# Mutating a minibinder against a Pseudomonas LprI-like protein

The target is a lysozyme inhibitor LprI-like N-terminal domain-containing protein from Pseudomonas.

Target sequence: MRHLALLLLGLCMAISAAESEDPCQQGSAMAANLCHGPAWQAAEDELQRSYDRLLSHFKEYEPELVVELRDAQRSWIRQREQSCSLYARSRVQGSPWTGFWAAQCMAEQARARAAWLKTMLEDEL

Starting binder: MSSEELEFFLFMAALKFRAAFGPAESDDDVDEKFLNEFINQVKAYVKKNGVDSLYDILEAIKEQKKKNPKNKKAYEYLEKVIEKLIEEAKKQ

Computed backbone of the complex, before any changes:
């Protein structure tokens, strides 16, 4: 019985060591894209939610700012596309990894924009 | 082109259109820059793979819609774009 318990502990340690090599940190650009996809989705979800909350507040209490908010968000979305294309191509060109770096940049900028929109709403309440 | 590459292309297109829908008042009020970029990428794919590849793209969108229901509205918009390109190709 004690020898069986020691074997099970050894197996658990081996499983833990194998899990330390996260597939998202290894492999092809396509594997990294698929592995990080949920995080990119989550960043866009947070951006959408943060924008919708601020838009709803302006529609209810400051309707004169609605057009300005939409215009600012449209401009920012265009700027993000251009900046992340530039960033990704500055990292690597002619590679499947260019797409990965663009997507990472887009998600990082979405998180930063969402935080800014949340701060603006908090200042209004 | 691999199935995975097409799936990733469509996934990223859906995320971009979800962002563009936020400040739009309707689906028809989407910034034309994003629509034109998508169409140009599809046309480049079709030029390389033949006009029948539009049906492969449409089928892939339908599969992505099932796999990612959070992006359903974006995929439905992309379906409409591809269906219009198919109709235009039939008039040739």
């Amino acid at each position: 019985m004690r020898h069986l318990a020691l074997l099970l502990l050894g197996l658990c340690m081996a499983i833990s060591a194998a899990e330390s090599e996260d597939p998202c940190q290894q492999g092809s650009a396509m594997a990294a894209n698929l592995c990080h996809g949920p995080a990119w989705q989550a960043a866009e979800d947070e951006l959408q939610r943060s924008y919708d909350r601020l838009l709803s507040h302006f529609k209810e209490y400051e309707p004169e700012l609605v057009v300005e908010l939409r215009d600012a968000q449209r401009s920012w979305i265009r700027q993000r596309e251009q900046s992340c294309s530039l960033y990704a191509r500055s990292r690597v060109q002619g590679s499947p990894w260019t797409g990965f770096w663009a997507a990472q940049c887009m998600a990082e900028q979405a998180r930063a924009r969402a935080a800014w929109l949340k701060t603006m709403l908090e200042d209004e309440l | 082109m691999s199935s995975e590459e097409l799936e990733f292309f469509l996934f990223m297109a859906a995320l971009k259109f979800r962002a563009a829908f936020g400040p739009a008042e309707s689906d028809d009020d989407v910034d034309e820059k994003f629509l034109n970029e998508f169409i140009n990428q599809v046309k480049a794919y079709v030029k390389k793979n033949g006009v029948d590849s539009l049906y492969d793209i449409l089928e892939a969108i339908k599969e992505q819609k099932k796999k990612n229901p959070k992006n359903k509205k974006a995929y439905e918009y992309l379906e409409k774009v591809i269906e219009k390109l198919i109709e235009e190709a039939k008039k040739q």

All structures and outcomes here are computed predictions, unverified by experiment.

## A14S+K33E

Binder A14, in helix 1, has no steady target contact, and K33, in helix 2, grazes target R78. Does the A14S+K33E variant lose affinity for the target?

Prediction: No, it gains affinity and becomes the running best. E33 forms a salt bridge with target R78, while S14 makes no steady contact. The binder also shifts, rearranging helix 1's packing, so the gain cannot be assigned to the bridge.

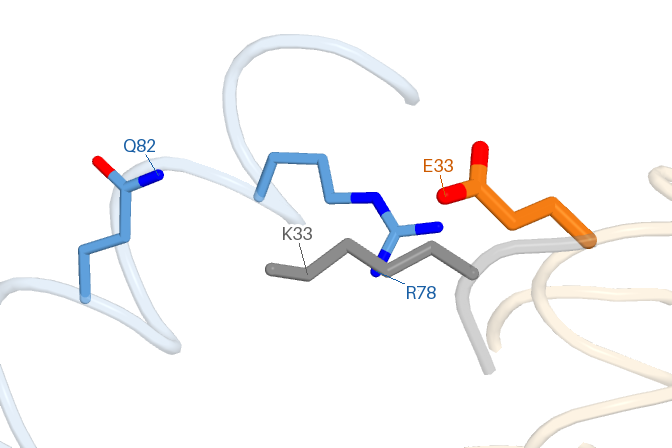
K33E beside target R78 and Q82, with the old side chain gray, the new one orange and target residues blue. Each close-up shows one of several predicted models, with close polar atoms joined by dashes; the text counts only contacts that most of the models share.

## L15F+D29V+E37R

Binder L15, in helix 1, packs against target E44 and M106. Loop residue D29 forms salt bridges with target R70 and R74, and helix 2's E37 pairs with target R78 while lying near target E81. If L15F+D29V+E37R were made, would you expect a stronger or weaker binder?

Prediction: Much weaker, with no reliable pose. Removing two acids and adding a base probably suits the target's arginines poorly, and the larger F15 may fit badly too.

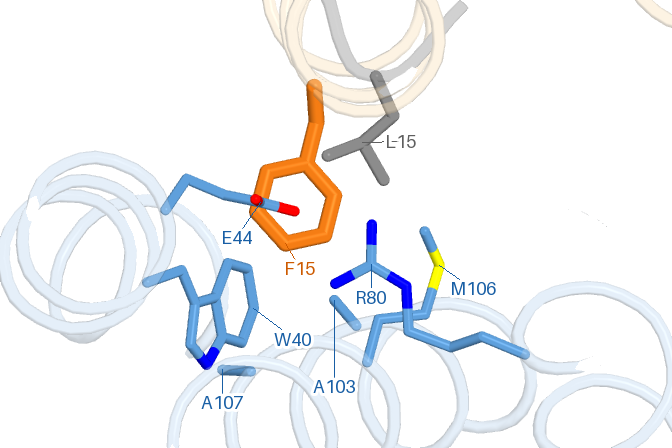
L15F with target W40, E44, R80, A103, M106 and A107.

## F11D+R18H

In binder helix 1, F11 rests on target W40 and Q41, while R18 touches target Q41 and E44 and pairs with D45. Is it true, as my colleague thinks, that F11D+R18H binds more poorly than the running best?

Prediction: Yes, far more poorly; the model finds no convincing placement. Replacing an aromatic ring with a charge, near an already acidic stretch of the target, is a plausible cause, though R18H may contribute.

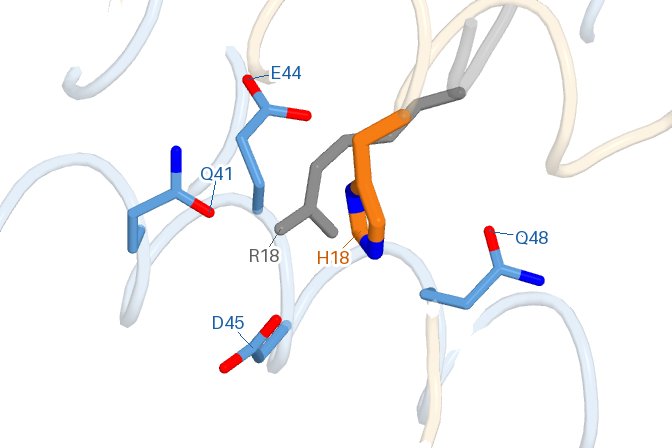
R18H with target Q41, E44, D45 and Q48.

## N68D

Binder loop residue N68 has no steady target contact in the running best. Assess whether N68D damages binding.

Prediction: It does; binding suffers. D68 only brushes target Q41, and the binder shifts, losing E4's packing on target L34 and G22's backbone hydrogen bond to target Q48. The added negative charge may be unwelcome near target E44 and D45.

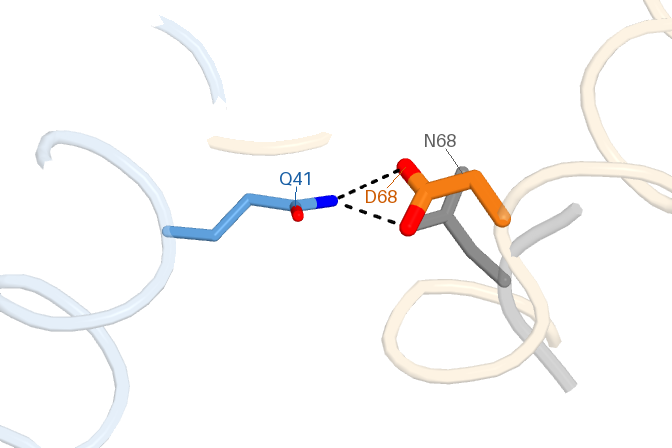
N68D near target Q41, with the old binder laid onto the new pose.

## G22M

Binder G22, at the end of helix 1, makes a backbone hydrogen bond to target Q48. Quick question: does G22M make the binder bind better?

Prediction: Yes, binding goes up, and this becomes the running best. M22 packs against target L47, Q48, Y51 and Q73, and the pose shifts, bringing binder M12 and L15 back onto target W40. A long, flexible, nonpolar side chain probably covers surface that glycine leaves bare.

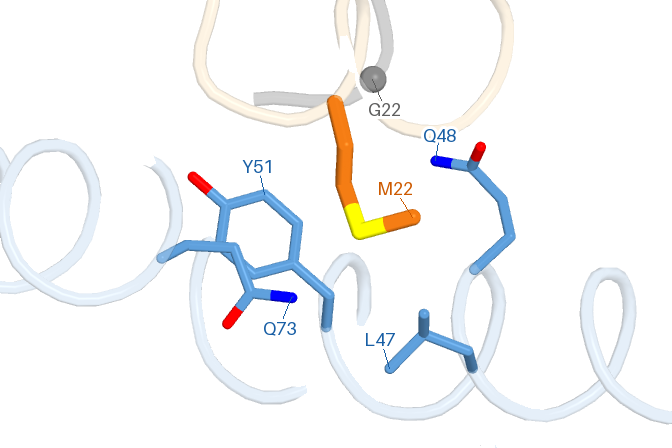
G22M with target L47, Q48, Y51 and Q73.

## E4N+E25N

Binder E4, early in helix 1, lies against target M30, and loop residue E25 forms a salt bridge with target R70. Does the E4N+E25N variant lose affinity?

Prediction: Yes, a great deal is lost. N4 still touches target M30, but N25 has no steady contact. The binder shifts, pulling F8 off target M30 and M12 off target W40, and bringing K16 near the like-charged target R78. This wider disturbance may matter more than the missing bridge.

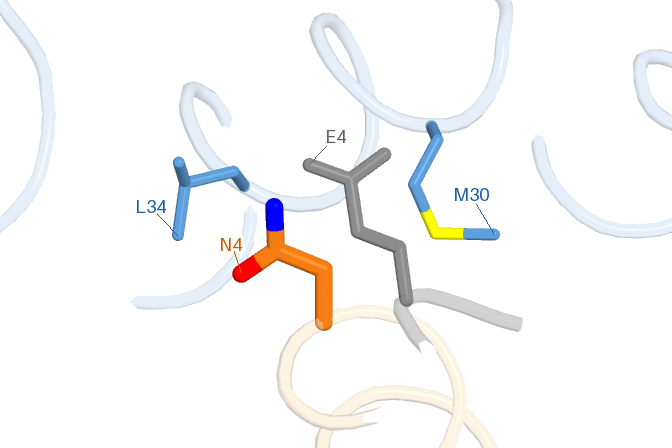
E4N with target M30 and L34.

## A20V+P23Q

Binder A20, in helix 1, grazes target I77. Loop residue P23 packs against target R70, R74 and I77, with a backbone hydrogen bond to R74. If A20V+P23Q were made, would you expect a stronger or weaker binder?

Prediction: Neither; it is comparable, and the running best stays. V20 still only grazes target I77. Q23 leaves I77 but packs on target Q73 and R74 and hydrogen-bonds to R70 and R74, so polar contacts may offset the lost packing.

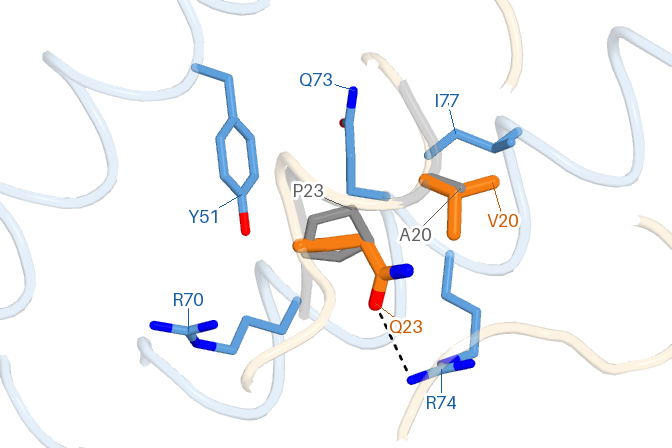
P23Q and A20V with target Y51, R70, Q73, R74 and I77.

## F21L+N36D+E37H

Binder F21, in helix 1, and N36 and E37, in helix 2, have no steady target contacts. My colleague expects F21L+N36D+E37H to bind more poorly than the running best. What is your opinion?

Prediction: It binds more strongly, and all three mutations carry forward. None of the new residues contacts the target steadily, but binder R18 gains packing on target D45, and P23 gains packing on target Q73 and a backbone hydrogen bond to R70. The benefit seems indirect, and its source is unresolved.

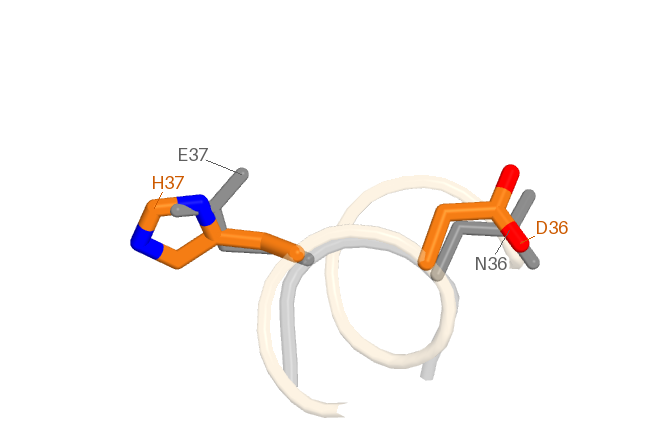
E37H and N36D, with no target residue close enough to be drawn.

## E5G+L15Y+F34K

In binder helix 1, E5 touches target M30, and L15 lies across target W40, Q41 and E44. Helix 2's F34 covers target I77 and E81. Assess whether E5G+L15Y+F34K damages binding.

Prediction: It does, severely, leaving no dependable pose. Each mutation is a possible cause: glycine tends to loosen helices, tyrosine may crowd position 15, and lysine replaces a nonpolar ring with a charge.

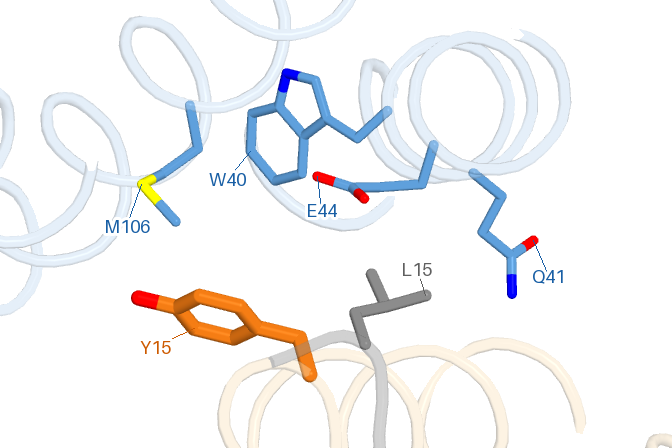
L15Y with target W40, Q41, E44 and M106.

## F8I

Binder F8, in helix 1, sits against target M30, N33 and W40. Quick question: does F8I improve binding?

Prediction: No, binding stays about the same, and F8 is retained. I8 keeps target M30 and N33 and exchanges W40 for L34, while binder M12 loses target A103. Nonpolar bulk apparently suffices here without a ring.

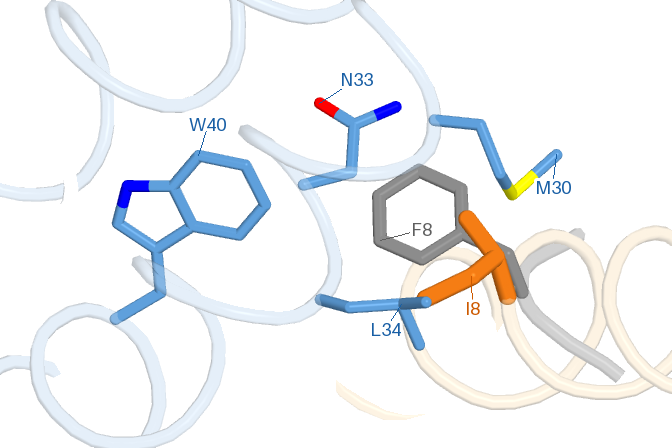
F8I with target M30, N33, L34 and W40.

## F11L+A24Y

Binder F11, in helix 1, now packs against target G37, and loop residue A24 lightly touches target R70 and R74. Does the F11L+A24Y variant lose affinity?

Prediction: Yes, affinity is lost. L11 only skims target G37, W40 and Q41. Y24 packs on and hydrogen-bonds to target R74, but binder P23 loses its backbone bond to target R70. Leucine may cover the flat surface at glycine less well, or tyrosine may disturb the loop.

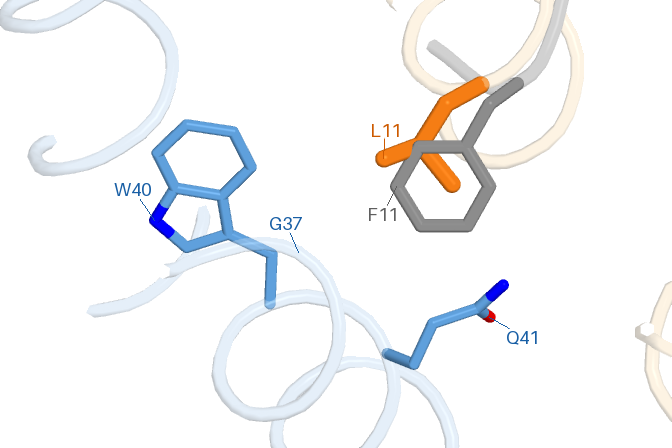
F11L with target G37, W40 and Q41.

## F11L+M12Q+P23I

In binder helix 1, F11 meets target G37, and M12 meets target W40 and A103. Loop residue P23 packs on target R70, Q73, R74 and I77, with backbone hydrogen bonds to both arginines. Would you expect F11L+M12Q+P23I to be a stronger or weaker binder?

Prediction: Much weaker. L11 moves onto target W40 and Q41, and Q12 keeps only target A103. I23 reaches target Y51 but loses R70 and both backbone bonds. Those lost bonds and a polar residue at position 12 are plausible costs, but neither is isolated.

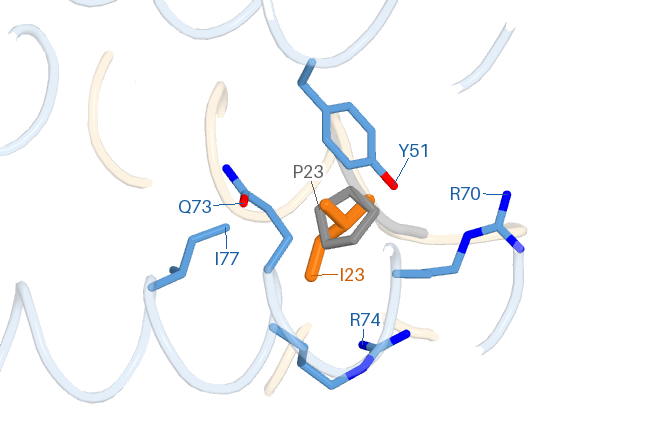
P23I with target Y51, R70, Q73, R74 and I77.

## M22G

Binder M22 packs against target L47, Q48, Y51 and Q73 from the end of helix 1. Is my colleague justified in thinking that M22G binds more poorly than the running best?

Prediction: Yes, binding is weaker. G22 barely reaches target Q48 and Y51, and binder A19 loses target I77. This reversal supports the inference that methionine helps by filling the space.

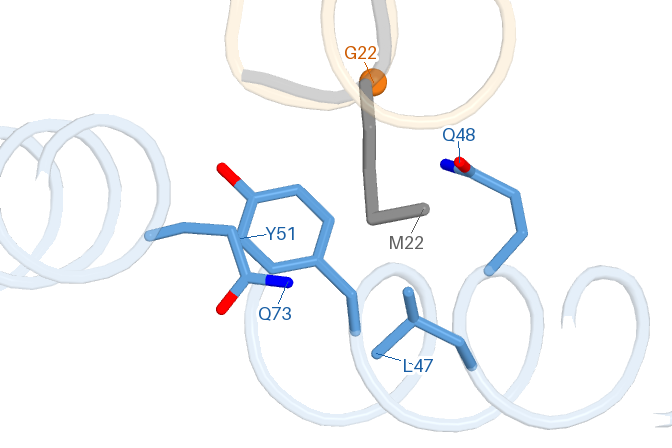
M22G with target L47, Q48, Y51 and Q73.

## E33K

Binder E33, in helix 2, forms a salt bridge with target R78. Assess whether E33K damages binding.

Prediction: It doesn't; binding is stable, and the running best keeps E33. K33 gives up the bridge and just grazes target Q82. The bridge appears dispensable in this background, which cautions against crediting it for the gain from A14S+K33E.

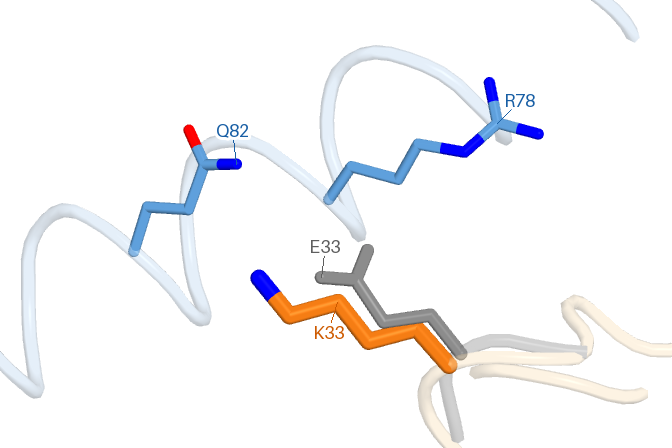
E33K with target R78 and Q82.

## M22V+N68S

Binder M22 contacts target L47, Q48, Y51 and Q73, and loop residue N68 now hydrogen-bonds to target Q41. Quick question: does M22V+N68S make binding better?

Prediction: No, it binds far worse. V22 retains only target Q48 and Y51, and S68 has no steady contact. Binder A19 also leaves target I77, and P23 loses its bond to target R70. Both replacements may be too short, though their shares of the loss are unknown.

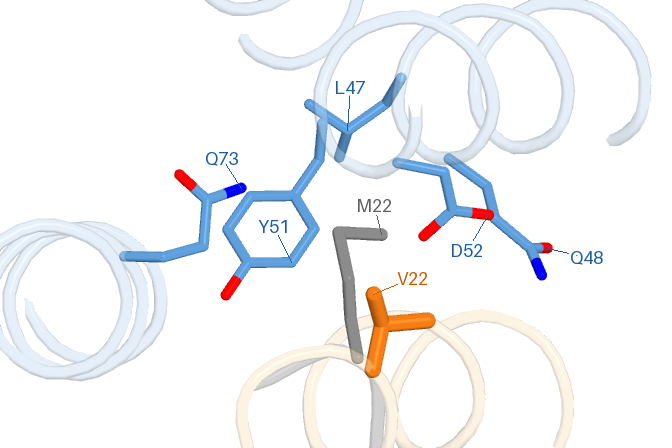
M22V with target L47, Q48, Y51, D52 and Q73.

## F8I+E25A+E33M

Binder F8, in helix 1, touches target M30, N33 and W40. Loop residue E25 pairs with target R70, and helix 2's E33 with target R78. Does the F8I+E25A+E33M variant lose affinity?

Prediction: No, affinity is roughly preserved, and the running best stands. I8 again trades target W40 for L34, A25 grazes target R70, and M33 packs on target R78 and E81. Both salt bridges disappear, suggesting that neither is essential and that losing E25's bridge does not alone explain E4N+E25N.

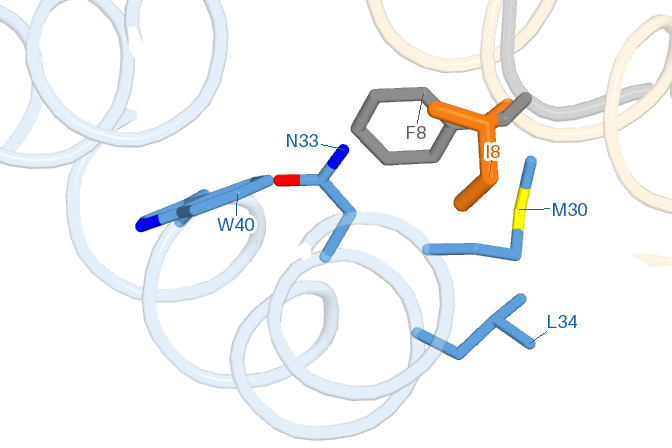
F8I with target M30, N33, L34 and W40.

## R18Q

Binder R18, in helix 1, packs against target D45 and Q48 and forms a salt bridge with D45. If R18Q were made, would you expect a stronger or weaker binder?

Prediction: Neither; it is comparable, and R18 stays. Q18 hydrogen-bonds to target Q41 and D45 and packs on E44, while binder E4 loses target M30 and L34 and M22 loses target Q73. Neutral hydrogen bonds can apparently substitute for the charge pair.

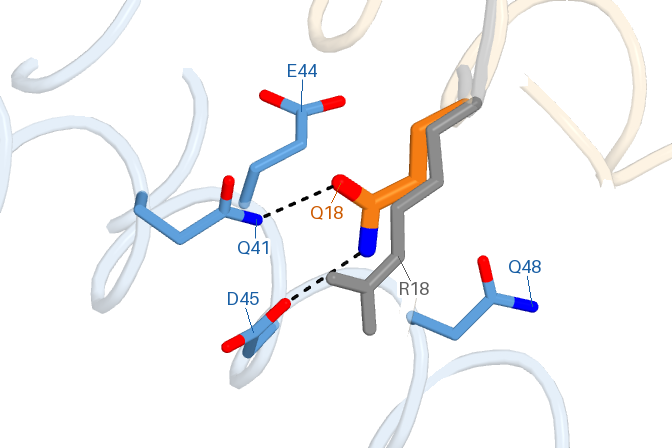
R18Q with target Q41, E44, D45 and Q48.

## What this target wants from a binder

The best design overall carries A14S+F21L+G22M+K33E+N36D+E37H. It has a confidently modelled interface and is predicted to bind far better than the starting binder.

Final binder: MSSEELEFFLFMASLKFRAALMPAESDDDVDEEFLDHFINQVKAYVKKNGVDSLYDILEAIKEQKKKNPKNKKAYEYLEKVIEKLIEEAKKQ

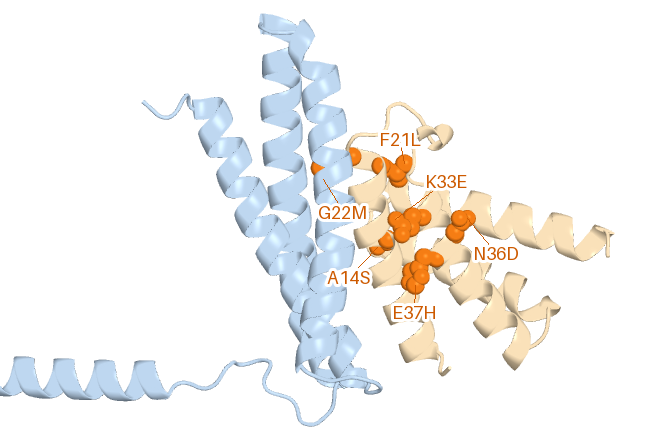
The final complex, with the target pale blue, the binder pale orange and side chains that differ from the start as orange spheres.

The predictions favor a nonpolar face on binder helix 1, with F8, F11, M12 and L15 covering the target surface around M30, G37 and W40. Position 8 accepts isoleucine. Every design changing position 11, 12 or 15 fares worse, though always with other mutations present. The clearest preference is for a long nonpolar side chain, methionine, at binder position 22, against target L47, Q48, Y51 and Q73.

Beyond that helix, the predictions favor proline or glutamine at binder position 23, hydrogen-bonding to target R70 and R74, and tentatively F34 over target I77. Arginine or glutamine suits binder position 18, facing target D45, and asparagine suits position 68, facing target Q41. The salt bridges from binder positions 18, 25 and 33 appear replaceable.

The predictions argue against shortening binder residue 22 or placing an acid at 68 and, less directly, against putting charged or polar groups into the nonpolar face or aromatic rings at position 15.